Minibinder design against ribosomal-protein-alanine N-acetyltransferase

The target is ribosomal-protein-alanine N-acetyltransferase from Hyphomicrobiales.

Target sequence: MSPLFASRPPVCRPLSVADADAAAAIHAEGFARGWPAGDLESLILDASVVADGCFSAGWLGGLVGFALSRAAGDEAEILSICVRRSEQGRGVGAALLGRHLARVGQRGARQLFLEVEEGNAAAIALYRRFGFQDVGRRKSYYHKPGGGVLDALVMRRPLG

Starting binder sequence: MRFSILEEYEKYREDAERFAEEVEGVDPEERRRRLEEYLKEKYGPLWPDLRFLFLRVLYNSIGI

Backbone model:
Amino acid sequence: MSPLFASRPPVCRPLSVADADAAAAIHAEGFARGWPAGDLESLILDASVVADGCFSAGWLGGLVGFALSRAAGDEAEILSICVRRSEQGRGVGAALLGRHLARVGQRGARQLFLEVEEGNAAAIALYRRFGFQDVGRRKSYYHKPGGGVLDALVMRRPLG
Amino acid sequence: MRFSILEEYEKYREDAERFAEEVEGVDPEERRRRLEEYLKEKYGPLWPDLRFLFLRVLYNSIGI
């Protein structure tokens, strides 16, 4: 494969409902239940939700990552943030999160919360790099096939 | 009235997890219908905010 086809940076923009099927496919790569496209459409249309996507460059480019947060007054929470598995480790998450933080802050939110599984070292490292700090821990009550129970970290970042 | 994100987890997370178990295997459209009905009946005017917690519990479950 020529380097010229692989080197273009992703382009981030707001998600639209036309992106919901692609977003659902990305979500299903990383989570036990796939978030249905219909639920994602509903969230994209919700006035309290900030929805961003990153796309690979070029006319054949497609969605490679997305982020959804809800803003409620001066607080916001990440509902989901996902990068396509084949595009992980290539700076897409950082580009997406940087844009998303700015947009959530523009909605008037002064702090952003998230919950992340304690074993997701890559996501935790990204969040810490962007200024999130641990503020709590939640025990998981849901058993997965395979029998494991994992804690979630609650992290918080100031905005603005 | 606004939610505190941390208080939301403290008060309602166990119910969200129980709901997720009760709808295991239910198709997505019926699951959405049951979720809205359940939240409206049990929580009244809080239901639009609690929907986001319940959706996160349903769909941001950590994979193995």

All structures and outcomes described here are computed predictions, unverified by measurement.

1. Binding is examined for the binder substitutions Glu8 to Leu, Asp49 to Tyr and Leu55 to Tyr, and the prediction is a loss relative to the starting design, which remains the running best. Position 8 makes no steady contact. In the third helix, Tyr49 gives up a salt bridge to target Arg70, while Tyr55 presses against target Trp35, Asp39 and Leu43, which leucine only grazes. The binder shifts and its Asn60 and Ser61 lose hydrogen bonds, perhaps a cost of the added bulk.

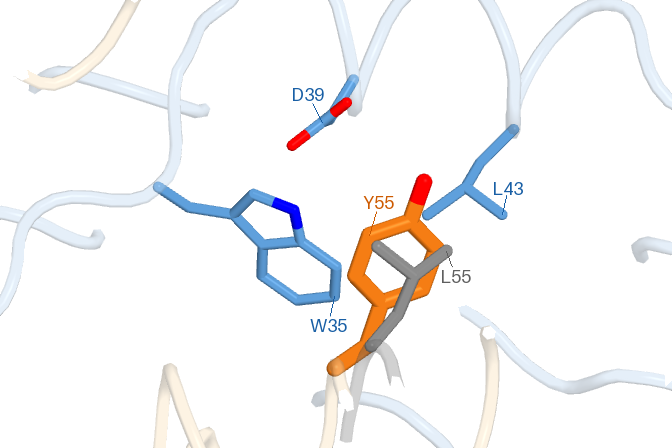
Binder Leu55 to Tyr, with the old side chain gray, the new one orange, and target Trp35, Asp39 and Leu43 blue. In every panel, a dashed line is a polar contact in that particular model; the text goes by what most predictions agree on, which may be fewer bonds.

2. Arg13 to Asn, Arg56 to Ile and Ile62 to Gln, assessed against the target: essentially no change in predicted affinity. The arginines' salt bridges to target Glu77 and Glu115 disappear, while Gln62, in the binder's terminal strand, hydrogen-bonds to target Glu115, Asn120 and Tyr127. Gains and losses may cancel in the shifted complex. The running best stands.

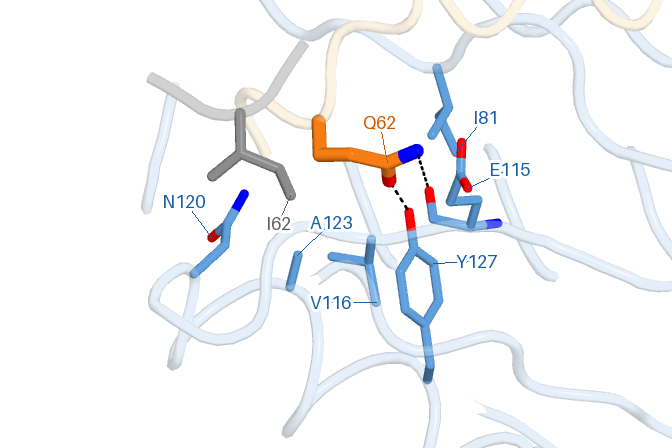
Binder Ile62 to Gln near target Glu115, Asn120 and Tyr127, with the old binder superimposed on the new pose.

3. Once Phe52 to Pro is introduced, the binder is predicted to bind far more loosely, and the substitution is dropped. Phe52 rests on target Leu43, Val49, Arg70 and Leu79, a largely hydrophobic patch. Proline no longer reaches Val49 and, lacking an amide hydrogen, probably distorts the binder's third helix.

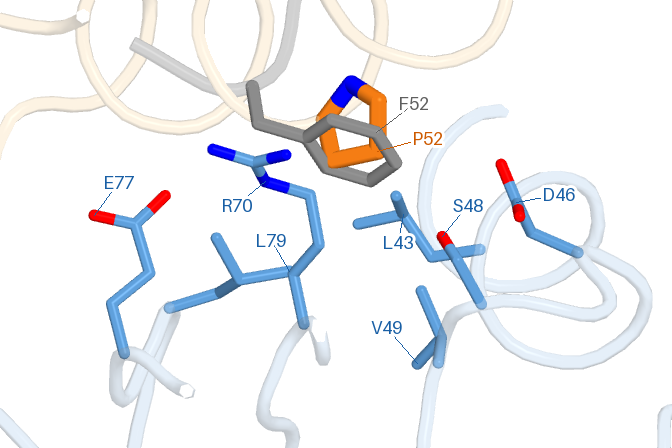
Binder Phe52 to Pro beside target Leu43, Val49, Arg70 and Leu79.

4. Binding is examined for Arg56 to Tyr, and the computed result is a loss relative to the running best. This third-helix position still touches target Leu79, but salt bridges to target Glu77 and Glu115 give way to a hydrogen bond with Glu115. A neutral ring seems a poorer partner for the acidic pair, and Arg56 stays.

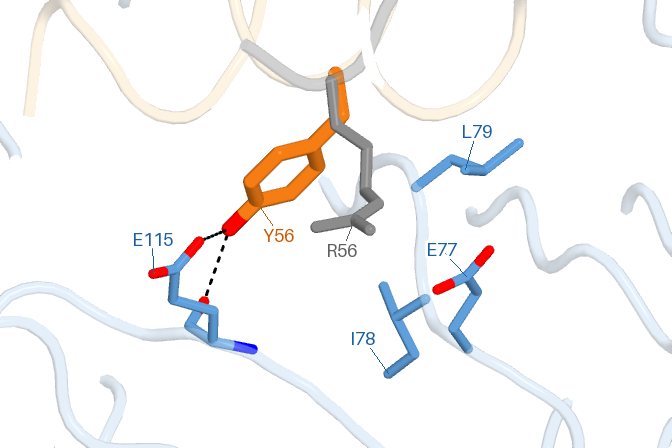
Binder Arg56 to Tyr beside target Glu77, Leu79 and Glu115.

5. Leu6 to Lys, Glu24 to Val and Arg56 to Met, assessed against the target: a large loss in predicted affinity. The original residues supply, respectively, packing against target Phe113, a salt bridge to target Arg33, and salt bridges to the acidic pair. The design cannot be placed reliably, so its new contacts are unknown. It is set aside.

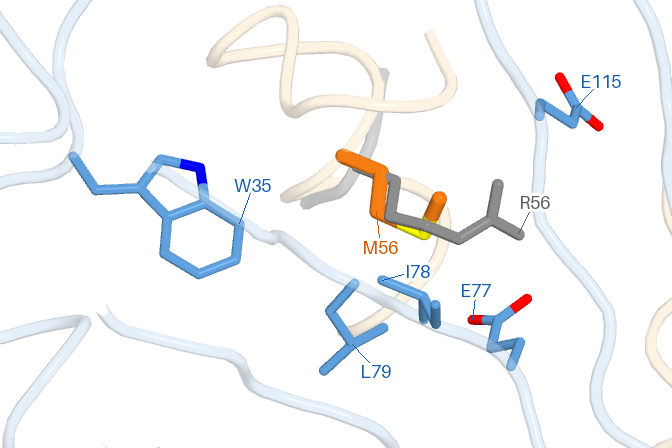
Binder Arg56 to Met with target Glu77, Leu79 and Glu115.

6. Once Arg13 to Lys, Glu17 to Val and Asn60 to Val are introduced, the modelled binder holds far more loosely, and none is kept. In the first helix, Lys13 loses the salt bridge to target Glu115, while Val17 meets target Tyr141. Loop residue Val60 trades hydrogen bonds with target His27 and Leu79 for contact with target Tyr142. The binder shifts, and its new packing apparently fails to repay the lost polar bonds.

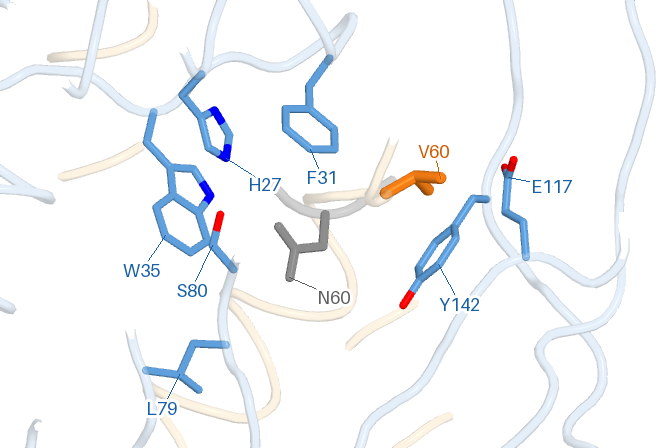
Binder Asn60 to Val among target His27, Phe31, Leu79 and Tyr142.

7. Binding is examined for Arg2 to Asp, Glu17 to Ala and Phe52 to His, and the prediction is a large loss relative to the running best, which stands. Positions 2 and 17 have little or no target contact. His52 hydrogen-bonds to target Asp46 but leaves target Leu43 and Val49, and binder Asn60 loses its hydrogen bonds as the complex shifts. A polar ring on the hydrophobic patch is a plausible cause, though not tested alone.

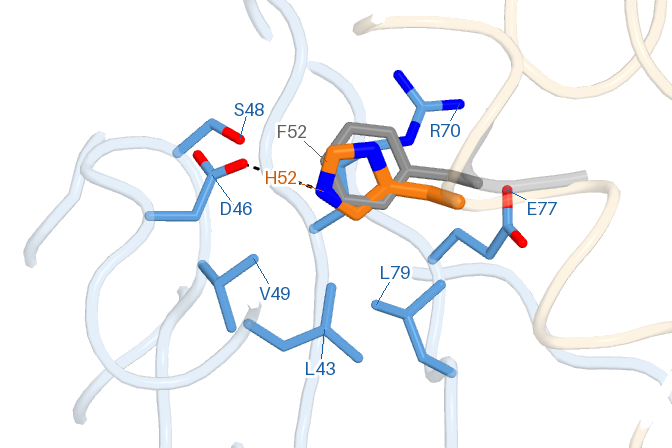
Binder Phe52 to His beside target Leu43, Asp46, Val49 and Arg70.

8. Glu17 to Lys, Phe52 to Pro and Ser61 to Tyr, assessed against the target: a large loss in expected affinity. No dependable bound arrangement emerges, and the design is discarded. Pro52, already damaging alone, could suffice to explain this, so little is learned about its companions.

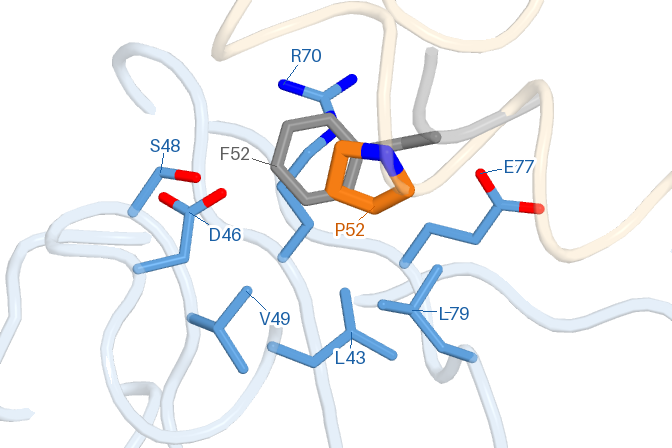
Binder Phe52 to Pro with target Leu43, Val49 and Leu79.

9. Once Ser61 to Gly is introduced, the binder is predicted to bind more tightly, and this design becomes the running best. The Ser61 backbone pairs with target Ala32, whereas Gly61 hydrogen-bonds to target Ser80 and Ile81. Removing the side chain probably lets the terminal strand settle against this target strand.

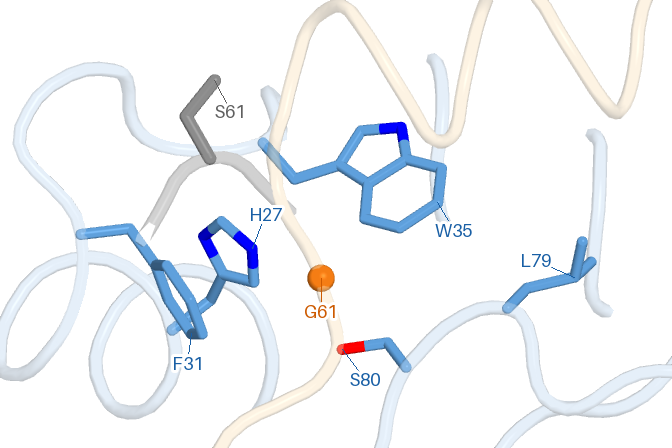
Binder Ser61 to Gly near target Phe31, Leu79 and Ser80, with the old binder superimposed on the new pose.

10. Binding is examined for Arg32 to Tyr, and the computed result is a large loss relative to the running best. Arg32 reaches from the second helix to form a salt bridge with target Asp39, which tyrosine cannot reproduce. That pairing may be an anchor, although the design's placement is too uncertain to show what changes. Arg32 is retained.

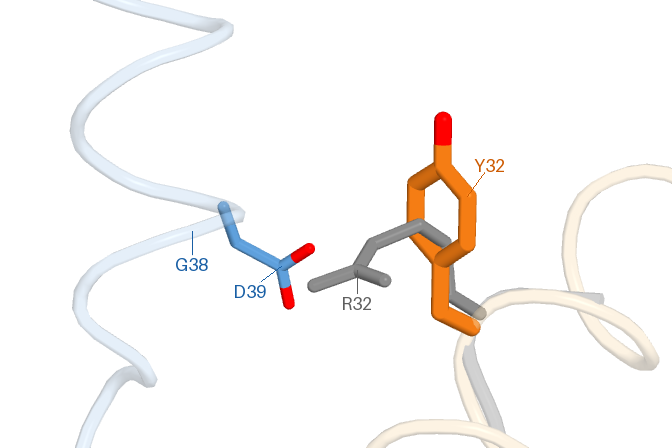
Binder Arg32 to Tyr near target Gly38 and Asp39, with the variant superimposed on the earlier pose.

11. Glu10 to Val and Tyr59 to Leu, assessed against the target: a large loss in predicted affinity. Val10 forfeits a salt bridge to target Arg138. Tyr59, ending the third helix, lies along the target loop from Arg33 to Pro36 and hydrogen-bonds to target His27 and Asp39; leucine keeps only the contact with target Trp35. Both substitutions may contribute, and neither is kept.

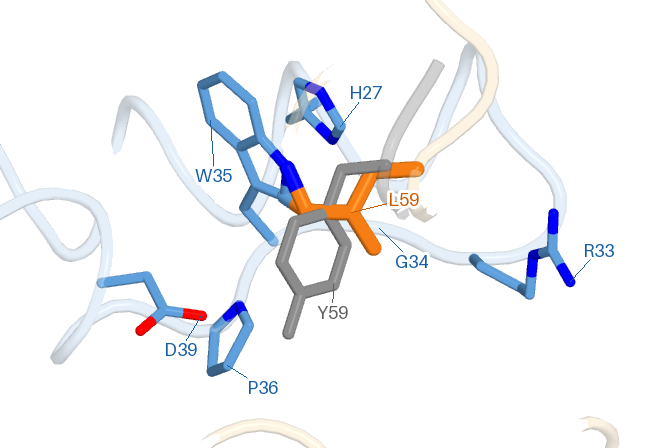
Binder Tyr59 to Leu beside target Arg33, Trp35, Pro36 and Asp39.

12. Once Phe52 to His, Tyr59 to Thr and Gly61 to Ile are introduced, the binder is expected to bind far more loosely, leaving the running best unchanged. Its position on the target is unresolved. Weakened aromatic packing and a crowded strand are reasonable but inseparable explanations.

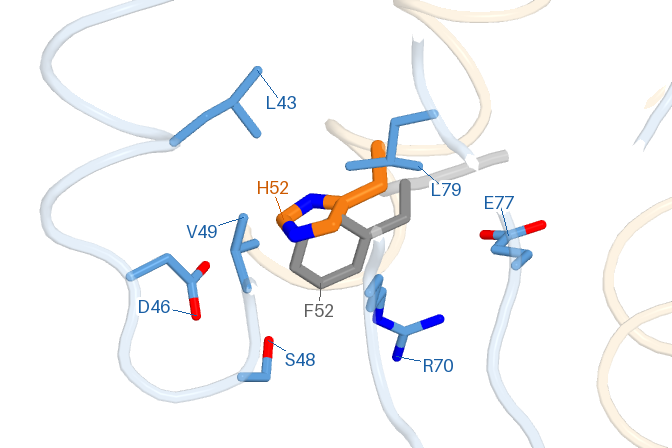
Binder Phe52 to His with target Leu43, Val49, Arg70 and Leu79.

13. Binding is examined for Tyr59 to Phe, and the prediction is a loss relative to the running best. The ring still covers target Arg33, Trp35 and Pro36, but the hydrogen bond to target Asp39 goes, as does the backbone bond to target His27. The hydroxyl appears to help seat the residue, and tyrosine stays.

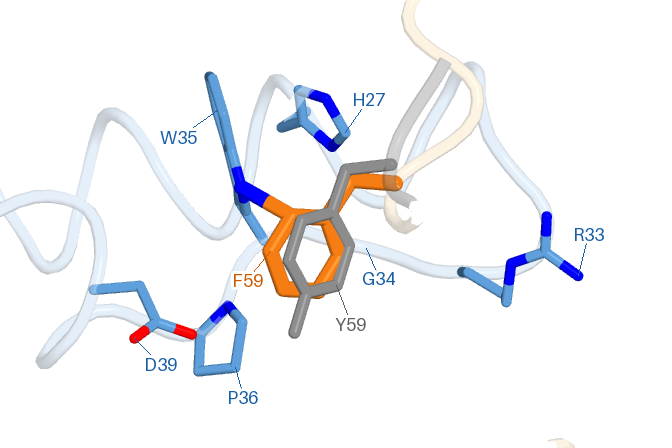
Binder Tyr59 to Phe beside target His27, Trp35, Pro36 and Asp39.

14. Tyr9 to Asn and Arg13 to His, assessed against the target: a gain in predicted affinity. Both first-helix substitutions are carried forward. Asn9 preserves a hydrogen bond to target Glu77 with less bulk. His13 gives up the salt bridge to target Glu115 and rests against target Arg138. A mostly neutral ring may suit that positive neighbor better, but the contacts do not clearly explain the gain.

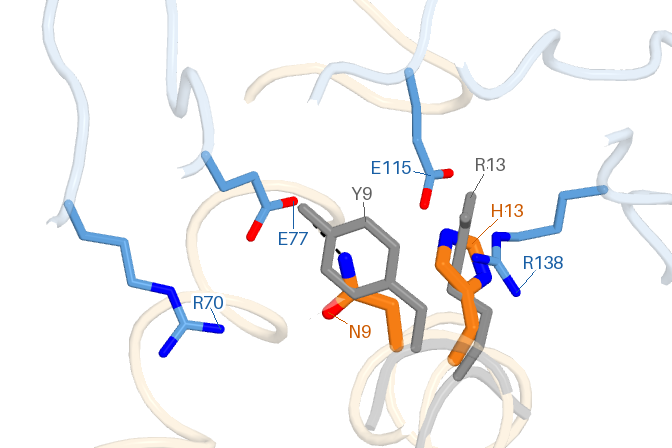
Binder Tyr9 to Asn and Arg13 to His near target Glu77, Glu115 and Arg138.

15. Once Gly63 to Ala is introduced, the binder is predicted to bind about as before, and glycine remains. Ala63 touches target Phe31 and pairs its backbone with target Ile81 and Val83, where glycine makes only glancing contacts. Binder Asn60 meanwhile loses its hold on target His27 and Phe31, possibly offsetting the benefit.

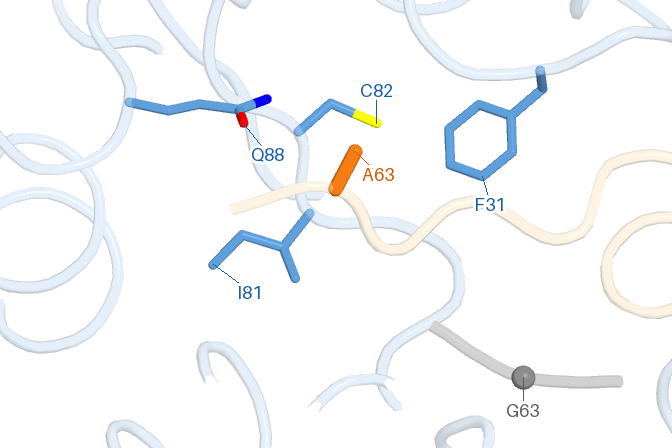
Binder Gly63 to Ala near target Phe31, Ile81 and Cys82, with the old binder superimposed on the new pose.

16. Binding is examined for Leu58 to Met, Asn60 to Gly and Ile62 to Thr, and the computed result is a gain over the running best, so all are kept. Met58 preserves a backbone hydrogen bond to target Arg33, while Gly60 surrenders the asparagine's hydrogen bonds. Position 62 moves from target Glu117, Leu150 and Ala152 to target Ala123 and Tyr127, hydrogen-bonding to that tyrosine and to target Asn120. Binder Gly61 gains backbone bonds to target Leu79 and Ser80. A more flexible junction may let the strand seat better, though no substitution is isolated.

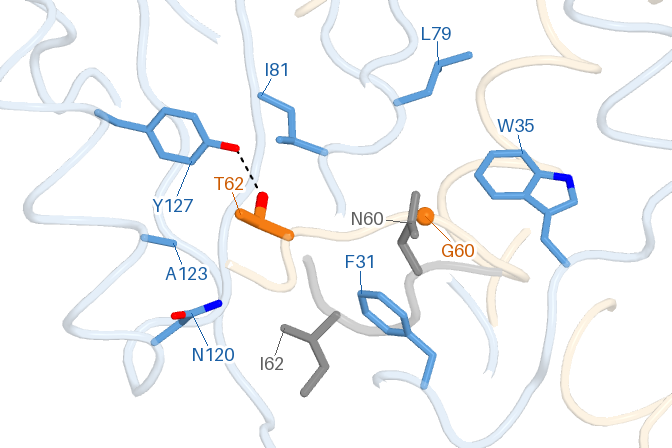
Binder Ile62 to Thr and Asn60 to Gly near target Leu79, Asn120, Ala123 and Tyr127, with the old binder superimposed on the new pose.

Design 16 is the best overall, with predicted binding far better than the start and a confidently modelled interface. It carries Asn9, His13, Met58, Gly60, Gly61 and Thr62.

Final binder sequence: MRFSILEENEKYHEDAERFAEEVEGVDPEERRRRLEEYLKEKYGPLWPDLRFLFLRVMYGGTGI

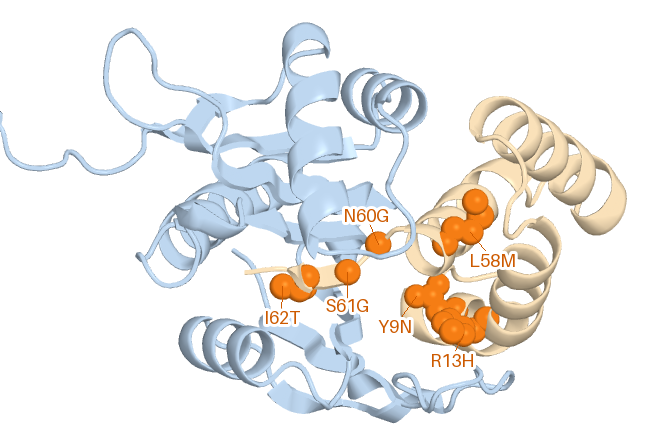
The final complex, with the target pale blue, the binder pale orange, and side chains that differ from the start as orange spheres.

The predictions favor a binder whose third helix presents a hydrophobic ring, Phe52, to target Leu43 and Val49, and a positive side chain, Arg56, to target Glu77 and Glu115. At binder position 59, against the target's Arg33 to Pro36 loop, they prefer tyrosine to phenylalanine, although its bond to target Asp39 is absent from the final model. They also favor keeping binder Arg32 opposite Asp39 and, less certainly, binder Glu10 and Glu24 opposite target Arg138 and Arg33.

The predicted gains come mostly with smaller residues. Binder Gly61 permits backbone pairing along target Leu79 to Ile81, with flexible Gly60 and small, polar Thr62 favored in combination with Met58. Asn9 and His13 are favored as a pair. The predictions argue against proline at binder position 52 and tyrosine at 32 or 56, and, on the evidence of combined substitutions only, against histidine at 52, added bulk at 55 and nonaromatic residues at 59.